# Fitting a minibinder to dihydroneopterin aldolase

This site on dihydroneopterin aldolase from Synergistota posed a mixed chemical problem: greasy side chains and backbone groups lay among charged residues, across strands, helices and loops. A binder had to cover the nonpolar surface without stranding its polar neighbors.

Target sequence: MLYTLVVEGMRFHAFHGSLEVERELGQVLDISINFSYRAEPGEEDLPEKTFPYQKAYEIVQSIVMNTKFRTAEALALAISRQLLKGCPTGEFVQTTIKRGQLYVPGVLDHVGVTVEVCREDLED

Starting binder, 90 residues: HNGLSEERKRELIAEWLALQAELQPIQKEYEKQFDKHTAYHNANIGNVASSDVYKNLKKAIEDFYKYSLAYFKEAGEIVRKQQAIVDALR

Co-folded model of the target and the binder:
């Protein structure tokens, strides 16, 4: 059976971006993950066969706070790769990064990027 | 591990609860400081052409970054200790 761990709305003040003001002054990023893993029938009630959200949060926090990527795509990819490395039974992950700062004349809630990475993509 | 006495199990549960009581206030304080920092940043980011605004904002950002790293280290240690207790009770 395929299950998805959902961790939504992880907020960090971080320094990712291509603009120097973003890299020097930072911004709040909102990060969500959907992490898919497999467990055999009858394992659904075994805590040790699940992926703990505490570990997922720790991985996300460590990357977000200790790196400075120029693009949200690169940050999301780095997070996705590390999540899959941290869980051998993980099959794929979606990582979404949202920011509220807008560089267009429009009324919208946020701009974001979603990256989907499967285990086969780790070979890069 | 089911080799533990009932007394030892109760001691571990009490320790887990004490760790939770230690974690809760520092986590709540971090959330408060995060929101306060975000509001300050939003109020000043549009005025960084002023040298004084820029310098004050940059100092606030550096201070909040250091605070955040200290928080993640402290809170992470507490959670790691809680996880060790969970593993021992399993």
């Amino acid at each position: 059976m395929l299950y998805t761990l959902v961790v939504e709305g992880m907020r960090f003040h971080a320094f990712h971006g291509s603009l120097e003001v973003e890299r020097e002054l930072g911004q709040v990023l909102d990060i969500s993950i959907n992490f898919s893993y497999r467990a055999e029938p009858g394992e659904e009630d075994l805590p040790e066969k699940t992926f703990p959200y505490q570990k997922a949060y720790e991985i996300v926090q460590s990357i977000v706070m200790n790196t400075k990527f120029r693009t949200a795509e690169a940050l999301a990819l780095a997070i996705s790769r590390q999540l899959l490395k941290g869980c051998p039974t993980g099959e794929f992950v979606q990582t979404t990064i949202k920011r509220g700062q807008l560089y267009v004349p429009g009324v919208l809630d946020h701009v974001g990027v979603t990256v989907e990475v499967c285990r086969e993509d780790l070979e890069d | 591990h089911n080799g533990l006495s009932e007394e030892r199990k109760r001691e571990l549960i009490a320790e887990w609860l004490a760790l939770q009581a230690e974690l809760q206030p520092i986590q709540k304080e971090y959330e408060k400081q995060f929101d306060k920092h975000t509001a300050y940043h939003n109020a000043n980011i549009g005025n960084v052409a002023s040298s004084d605004v820029y310098k004050n904002l940059k100092k606030a950002i550096e201070d909040f970054y250091k605070y955040s790293l200290a928080y993640f280290k402290e809170a992470g240690e507490i959670v790691r200790k809680q996880q060790a207790i969970v593993d021992a009770l399993r």

All structures and binding outcomes here were computed, not measured. Each mutant was compared with the parent sequence, the best design up to that point. Residues belong to the binder unless assigned to the target.

Mutant 1. Thr38→Tyr + Ser68→Pro + Arg90→Leu. Thr38, in the first helix, rested on target Val28; Ser68, in the second, grazed target Met65; terminal Arg90 brushed target Pro47 and Glu48. Following these substitutions, the binder was predicted to bind much more weakly. Tyr38 kept Val28 and Leu90 met Pro47, but Pro68 lost contact. Proline, lacking a backbone NH, may have disturbed the helix.

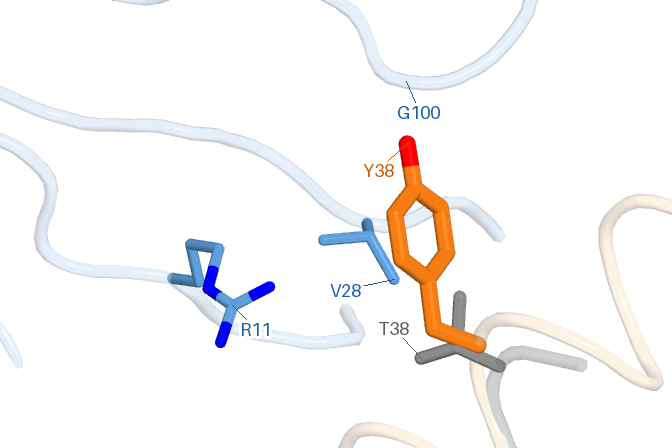
Thr38→Tyr near target Arg11 and Val28, with the old side chain gray, the new one orange and target residues blue. Each close-up shows one of several predicted models, with close polar atoms joined by dashes; the discussion ignores those that don't recur across predictions.

Mutant 2. His41→Tyr + Tyr65→His. His41, in the first helix, touched target His13 and hydrogen-bonded to the backbone of target Leu25 and Gly26. Tyr65, in the second, contacted target Phe15 and Met65, bonding to the latter's backbone. The pair yielded a firmer predicted grip and was carried forward. Tyr41 kept His13 and the Gly26 bond while also lying against Gly26; His65 retained Phe15. A larger ring over glycine may have helped, though neither substitution was tested alone.

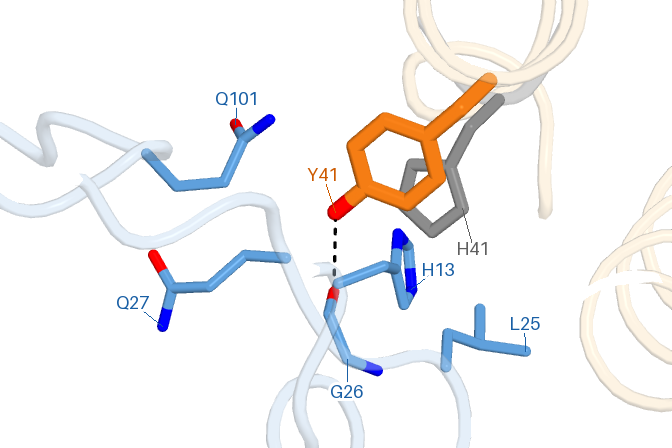
His41→Tyr beside target His13, Leu25 and Gly26.

Mutant 3. Tyr54→Asn + Phe64→Tyr + His65→Tyr. Along the second helix, the old residues touched target Leu25, His13 and Phe15, respectively. The modelled grip loosened. Tyr65 regained its bond to target Met65, but Asn54 left Leu25 and Tyr64 only skimmed His13. Lost nonpolar contact plausibly outweighed the restored bond.

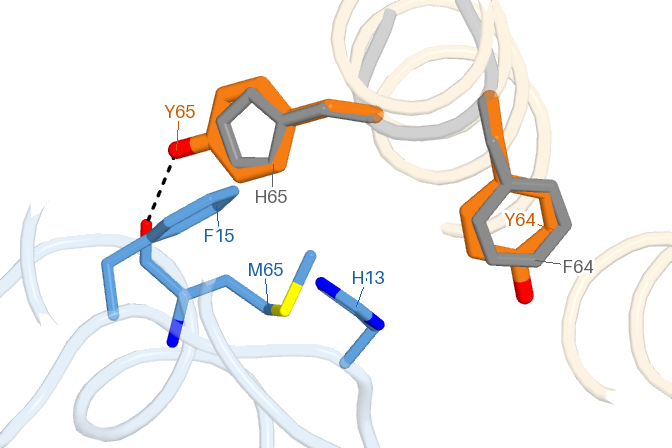
His65→Tyr and Phe64→Tyr near target His13, Phe15 and Met65.

Mutant 4. Ser68→Ala + Phe72→Met. Ser68 grazed target Met65, while Phe72, also in the second helix, nestled among target Phe12, Tyr57, Gln61 and Met65. The mutant was predicted to bind about as strongly as before. Ala68 made no lasting contact, and Met72 kept all but Tyr57, suggesting that a flexible hydrophobe could replace the ring.

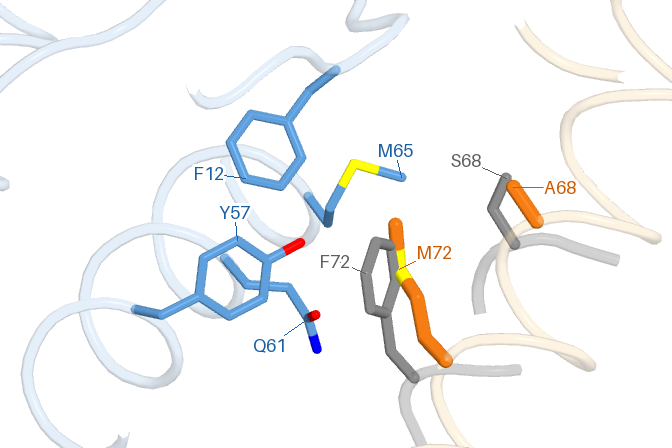
Phe72→Met and Ser68→Ala near target Phe12, Tyr57, Gln61 and Met65.

Mutant 5. Tyr41→His + Arg90→Gln. Tyr41 covered target His13 and Gly26, and Arg90 lay against target Pro47 and Glu48. These substitutions gave a less firm computed grip. His41 recovered its bond to target Leu25 but no longer covered Gly26; Gln90 kept only Pro47. This was consistent with a preference for tyrosine over histidine, although Gln90 could have contributed.

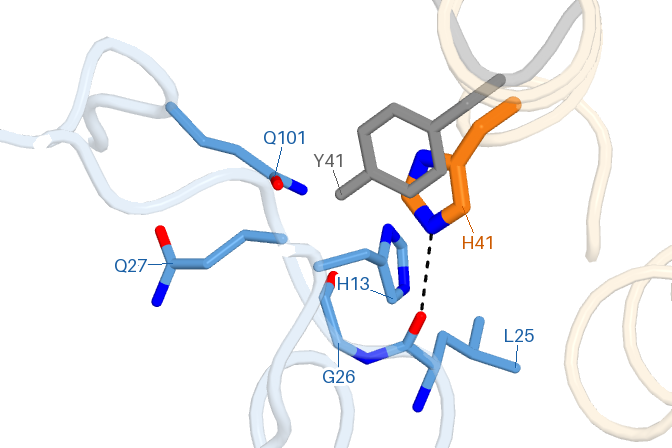
Tyr41→His beside target His13, Leu25 and Gly26.

Mutant 6. Phe34→Leu + Tyr54→Phe + His65→Ile. Phe34, in the first helix, spanned target Arg11, Phe12 and Val28; Tyr54 touched target Leu25, and His65 target Phe15. The predicted grip neither tightened nor loosened appreciably. Leu34 kept only Arg11, while Phe54 added target Glu24 and Ile65 added target His13. Gains may have balanced losses.

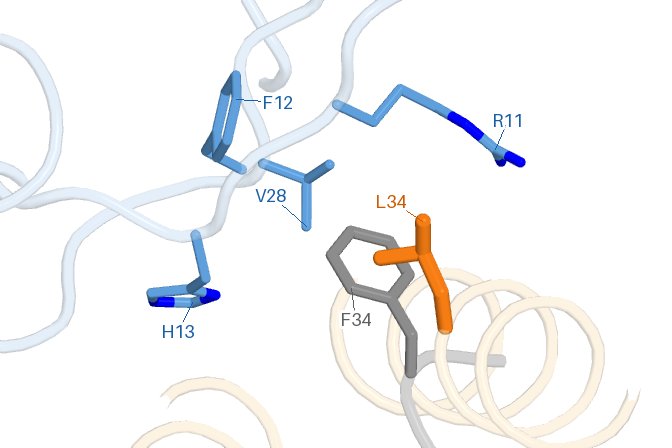
Phe34→Leu near target Arg11, Phe12 and Val28.

Mutant 7. Phe34→Val + Lys58→Thr + Val79→Ala. Phe34 covered the target's Arg11 patch. In the second helix, Lys58 formed a salt bridge with target Glu24 and touched target Leu25, while Val79 met target Gln54. Predicted binding became far weaker. Val34 kept only Arg11, Thr58 lost the bridge, and Ala79 lost contact. Shortening side chains in separate patches probably removed too much support.

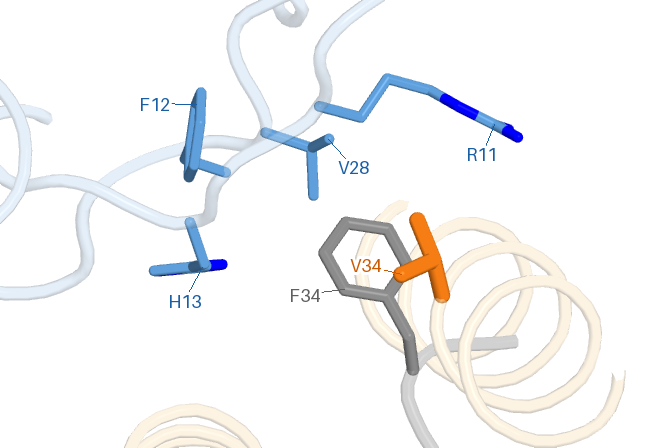
Phe34→Val near target Arg11, Phe12 and Val28.

Mutant 8. Tyr41→Arg + Ile61→Met + Leu69→Ser. Tyr41 bonded to target Gly26; in the second helix, Ile61 touched target His13, Phe15 and Leu25, and Leu69 target Met65. The resulting binder gripped about as firmly in the model. Arg41 preserved the backbone bond and reached target Gln27, Met61 kept isoleucine's partners, and Ser69 just brushed Met65. The preserved contacts may have cushioned the change.

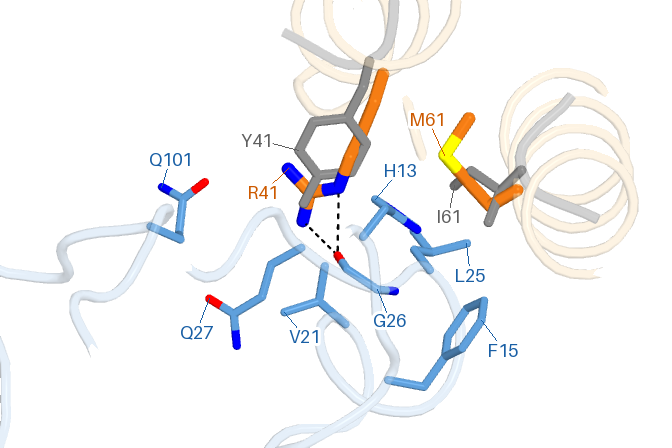
Tyr41→Arg and Ile61→Met near target His13, Phe15, Leu25, Gly26 and Gln27.

Mutant 9. Ile61→Tyr + Phe64→Tyr + Arg90→Leu. Ile61 and Phe64 shared target His13, and Arg90 touched target Pro47 and Glu48. The computed grip slackened. Both tyrosines contacted His13, Tyr61 also reached target Gly26, and Leu90 kept Pro47. However, Tyr41 lost its contact with His13 and His37 its hydrogen bond to it, hinting at crowding.

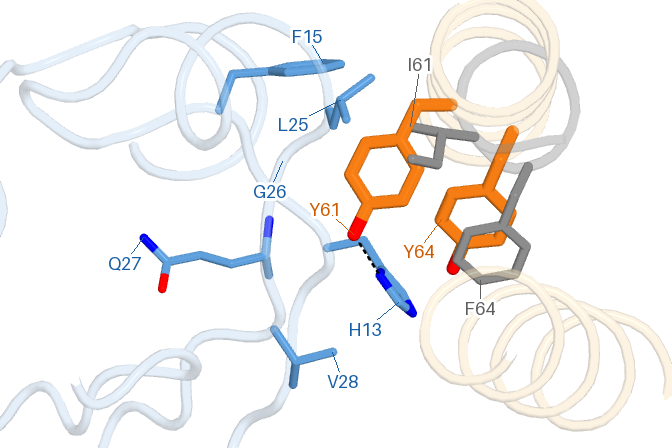
Ile61→Tyr and Phe64→Tyr near target His13, Phe15, Leu25 and Gly26.

Mutant 10. Phe34→Trp + Arg80→Lys + Arg90→Trp. Phe34 spanned target Arg11, Phe12 and Val28; Arg80, in the second helix, paired with target Glu58; Arg90 touched target Pro47 and Glu48. The mutant was expected to bind much as before. Trp34 kept the same partners, Lys80 the salt bridge and Trp90 the Pro47 contact, so the essential chemistry apparently survived.

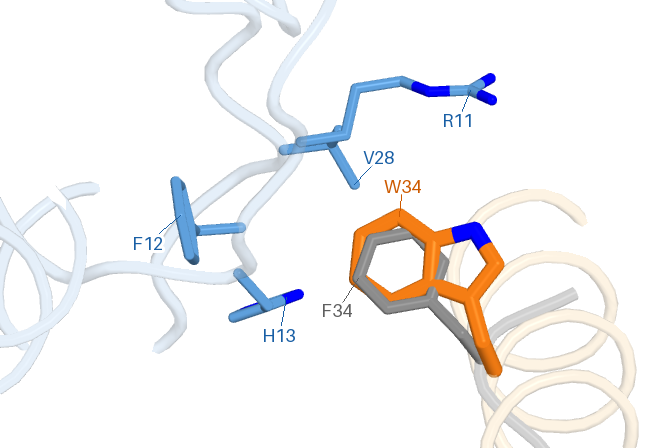
Phe34→Trp near target Arg11, Phe12 and Val28.

Mutant 11. Phe34→Asp + Arg80→Lys. These again altered the ring beside target Arg11 and the partner of target Glu58. They yielded a less firm predicted grip. Asp34 formed a salt bridge with Arg11 but gave up target Phe12 and Val28, and this time Lys80 lost Glu58. An exposed ion pair may have been poor compensation for nonpolar cover.

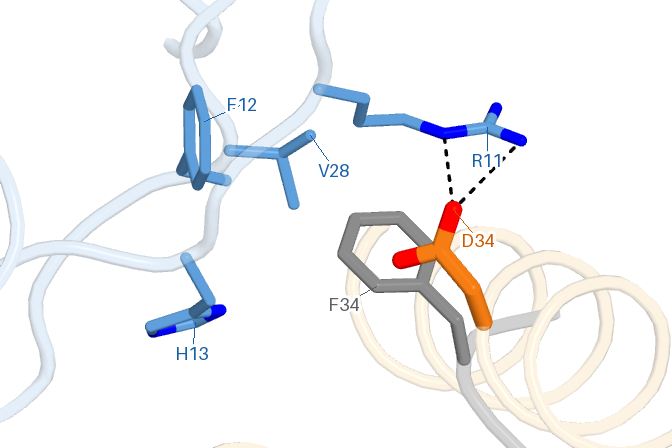
Phe34→Asp near target Arg11, Phe12 and Val28.

Mutant 12. Gln24→Leu + Glu62→Asp + Arg90→Phe. Gln24, in the first helix, and Glu62, in the second, had no persistent target partners; Arg90 touched target Pro47 and Glu48. The modelled grip tightened, and this became the parent sequence. Leu24 and Asp62 stayed uninvolved, Phe90 lay against Pro47, and Lys58 gained a bond to the backbone of target Glu24. Aromatic rings suit proline, but the contacts did not establish which substitution helped.

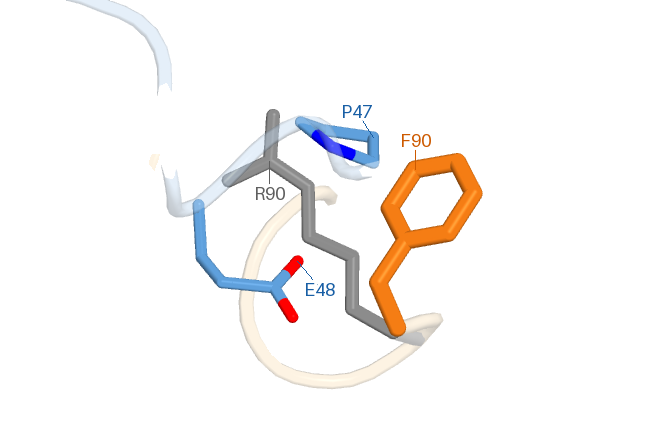
Arg90→Phe beside target Pro47 and Glu48.

Mutant 13. Ile61→Thr + Gln83→Met. Ile61 touched target His13, Phe15 and Leu25, whereas Gln83, late in the second helix, had no regular partner. Following these substitutions, the binder was predicted to bind more strongly, and both were retained. Thr61 kept Phe15 and Leu25, while Met83 reached target Pro52 and Gln54. Methionine's added nonpolar contact was a plausible cause, though not isolated.

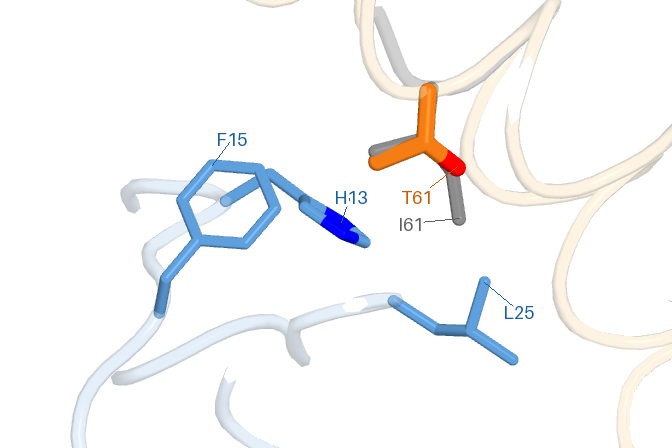
Ile61→Thr near target His13, Phe15 and Leu25.

Mutant 14. Tyr41→Trp + Phe72→Lys. Tyr41 now covered target His13 and Leu25 through Gln27, and Phe72 sat among target Phe12, Tyr57, Gln61 and Met65. The pair produced a much looser computed grip. Trp41 kept most contacts and the Gly26 bond, but Lys72 touched only target Gln61 and Ser62. Placing charge in a largely nonpolar patch was the likelier cause.

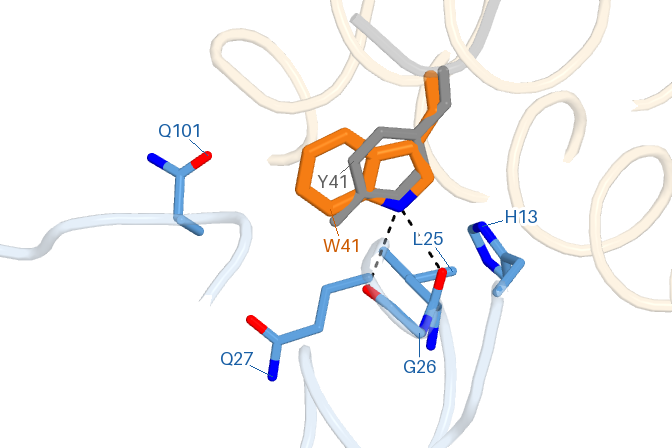
Tyr41→Trp beside target His13, Leu25, Gly26 and Gln27.

Mutant 15. Asn42→Asp + Ser50→Asp. Neither Asn42, in the first helix, nor Ser50, in the connecting loop, engaged the target. The predicted grip was essentially unchanged. Neither aspartate found a partner, so the added charge probably faced solvent.

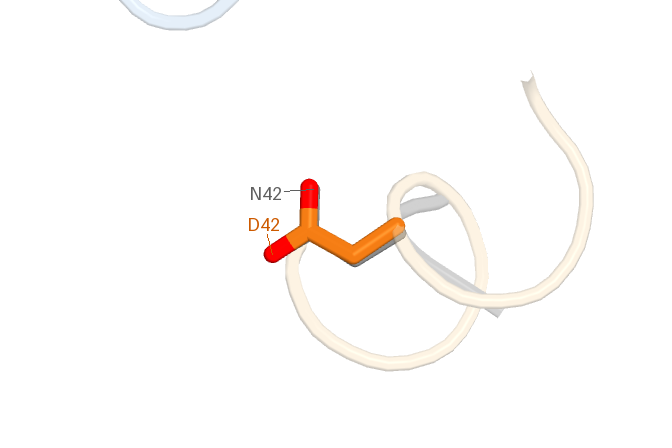
Asn42→Asp, with no target residue close enough to be drawn.

Mutant 16. Ser68→Arg + Leu69→Tyr. Ser68 grazed target Met65, and Leu69 rested against it. The mutant was predicted to bind far more weakly. It could not be placed reliably on the target, leaving its contacts unknown. The bulkier side chains may not have fitted around Met65.

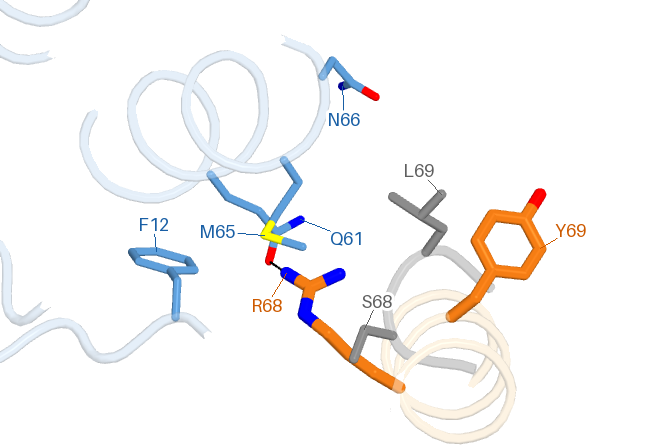
Ser68→Arg and Leu69→Tyr near target Gln61, Met65 and Asn66.

Mutant 17. Gln33→Val + Lys36→Ala. Both first-helix residues lacked lasting target contacts. The resulting binder was expected to grip about as firmly as its parent. The replacements also stayed clear of the target, which likely explained the tolerance.

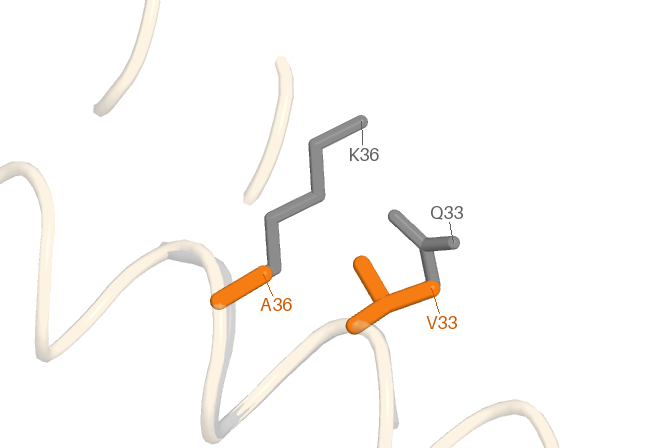
Gln33→Val and Lys36→Ala, with no target residue close enough to be drawn.

Mutant 18. Ile45→Tyr + Leu69→Met. Ile45, in the loop, skimmed target Val21, Leu25 and Gln101; Leu69 touched target Met65. The modelled grip stayed roughly level. Tyr45 settled against those same neighbors and hydrogen-bonded to target Tyr103, while Met69 kept Met65. The contacts did not explain the lack of benefit.

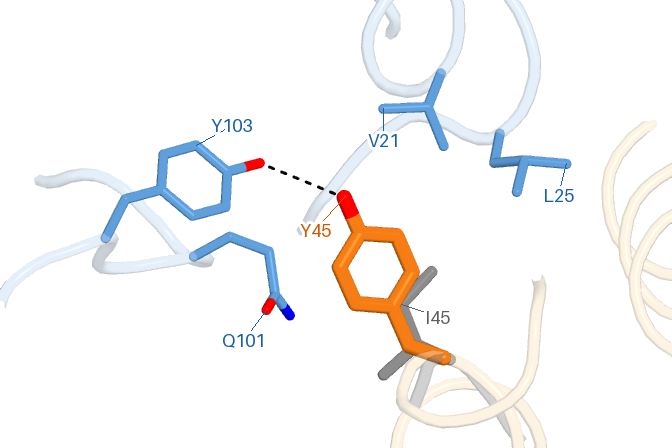
Ile45→Tyr near target Val21, Leu25, Gln101 and Tyr103.

The best design was mutant 13, carrying Gln24→Leu + His41→Tyr + Ile61→Thr + Glu62→Asp + Tyr65→His + Gln83→Met + Arg90→Phe. Its interface was modelled with confidence, and its predicted binding was far stronger than the starting binder's.

Final sequence: HNGLSEERKRELIAEWLALQAELLPIQKEYEKQFDKHTAYYNANIGNVASSDVYKNLKKATDDFHKYSLAYFKEAGEIVRKQMAIVDALF

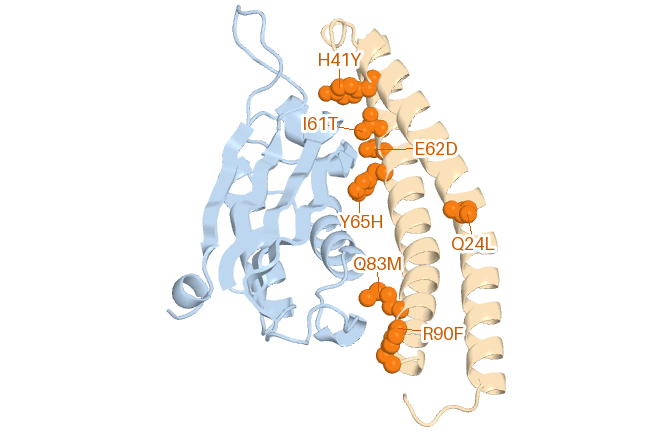
The final complex, with the target pale blue, the binder pale orange and side chains that differ from the start as orange spheres.

Although substitutions were always tested in groups, the predictions favored a broad, largely nonpolar interface. Position 34 suited a sizable hydrophobe beside target Arg11, and position 72 phenylalanine or methionine against target Phe12 and Met65. Position 41 suited a donor to the backbone of target Gly26, with tyrosine in the best design. Around target His13, Phe15 and Leu25, the favored arrangement used rings at 37, 54 and 64, threonine at 61 and histidine at 65. Lys58 and Arg80 supplied positive charge for target Glu24 and Glu58, while Val79, Met83 and Phe90 extended the cover to target Gln54, Pro52 and Pro47.

The predictions argued against charge at 34 or 72, proline at 68, added bulk at 68 and 69 together, paired tyrosines at 61 and 64, and trimming several contacting side chains at once.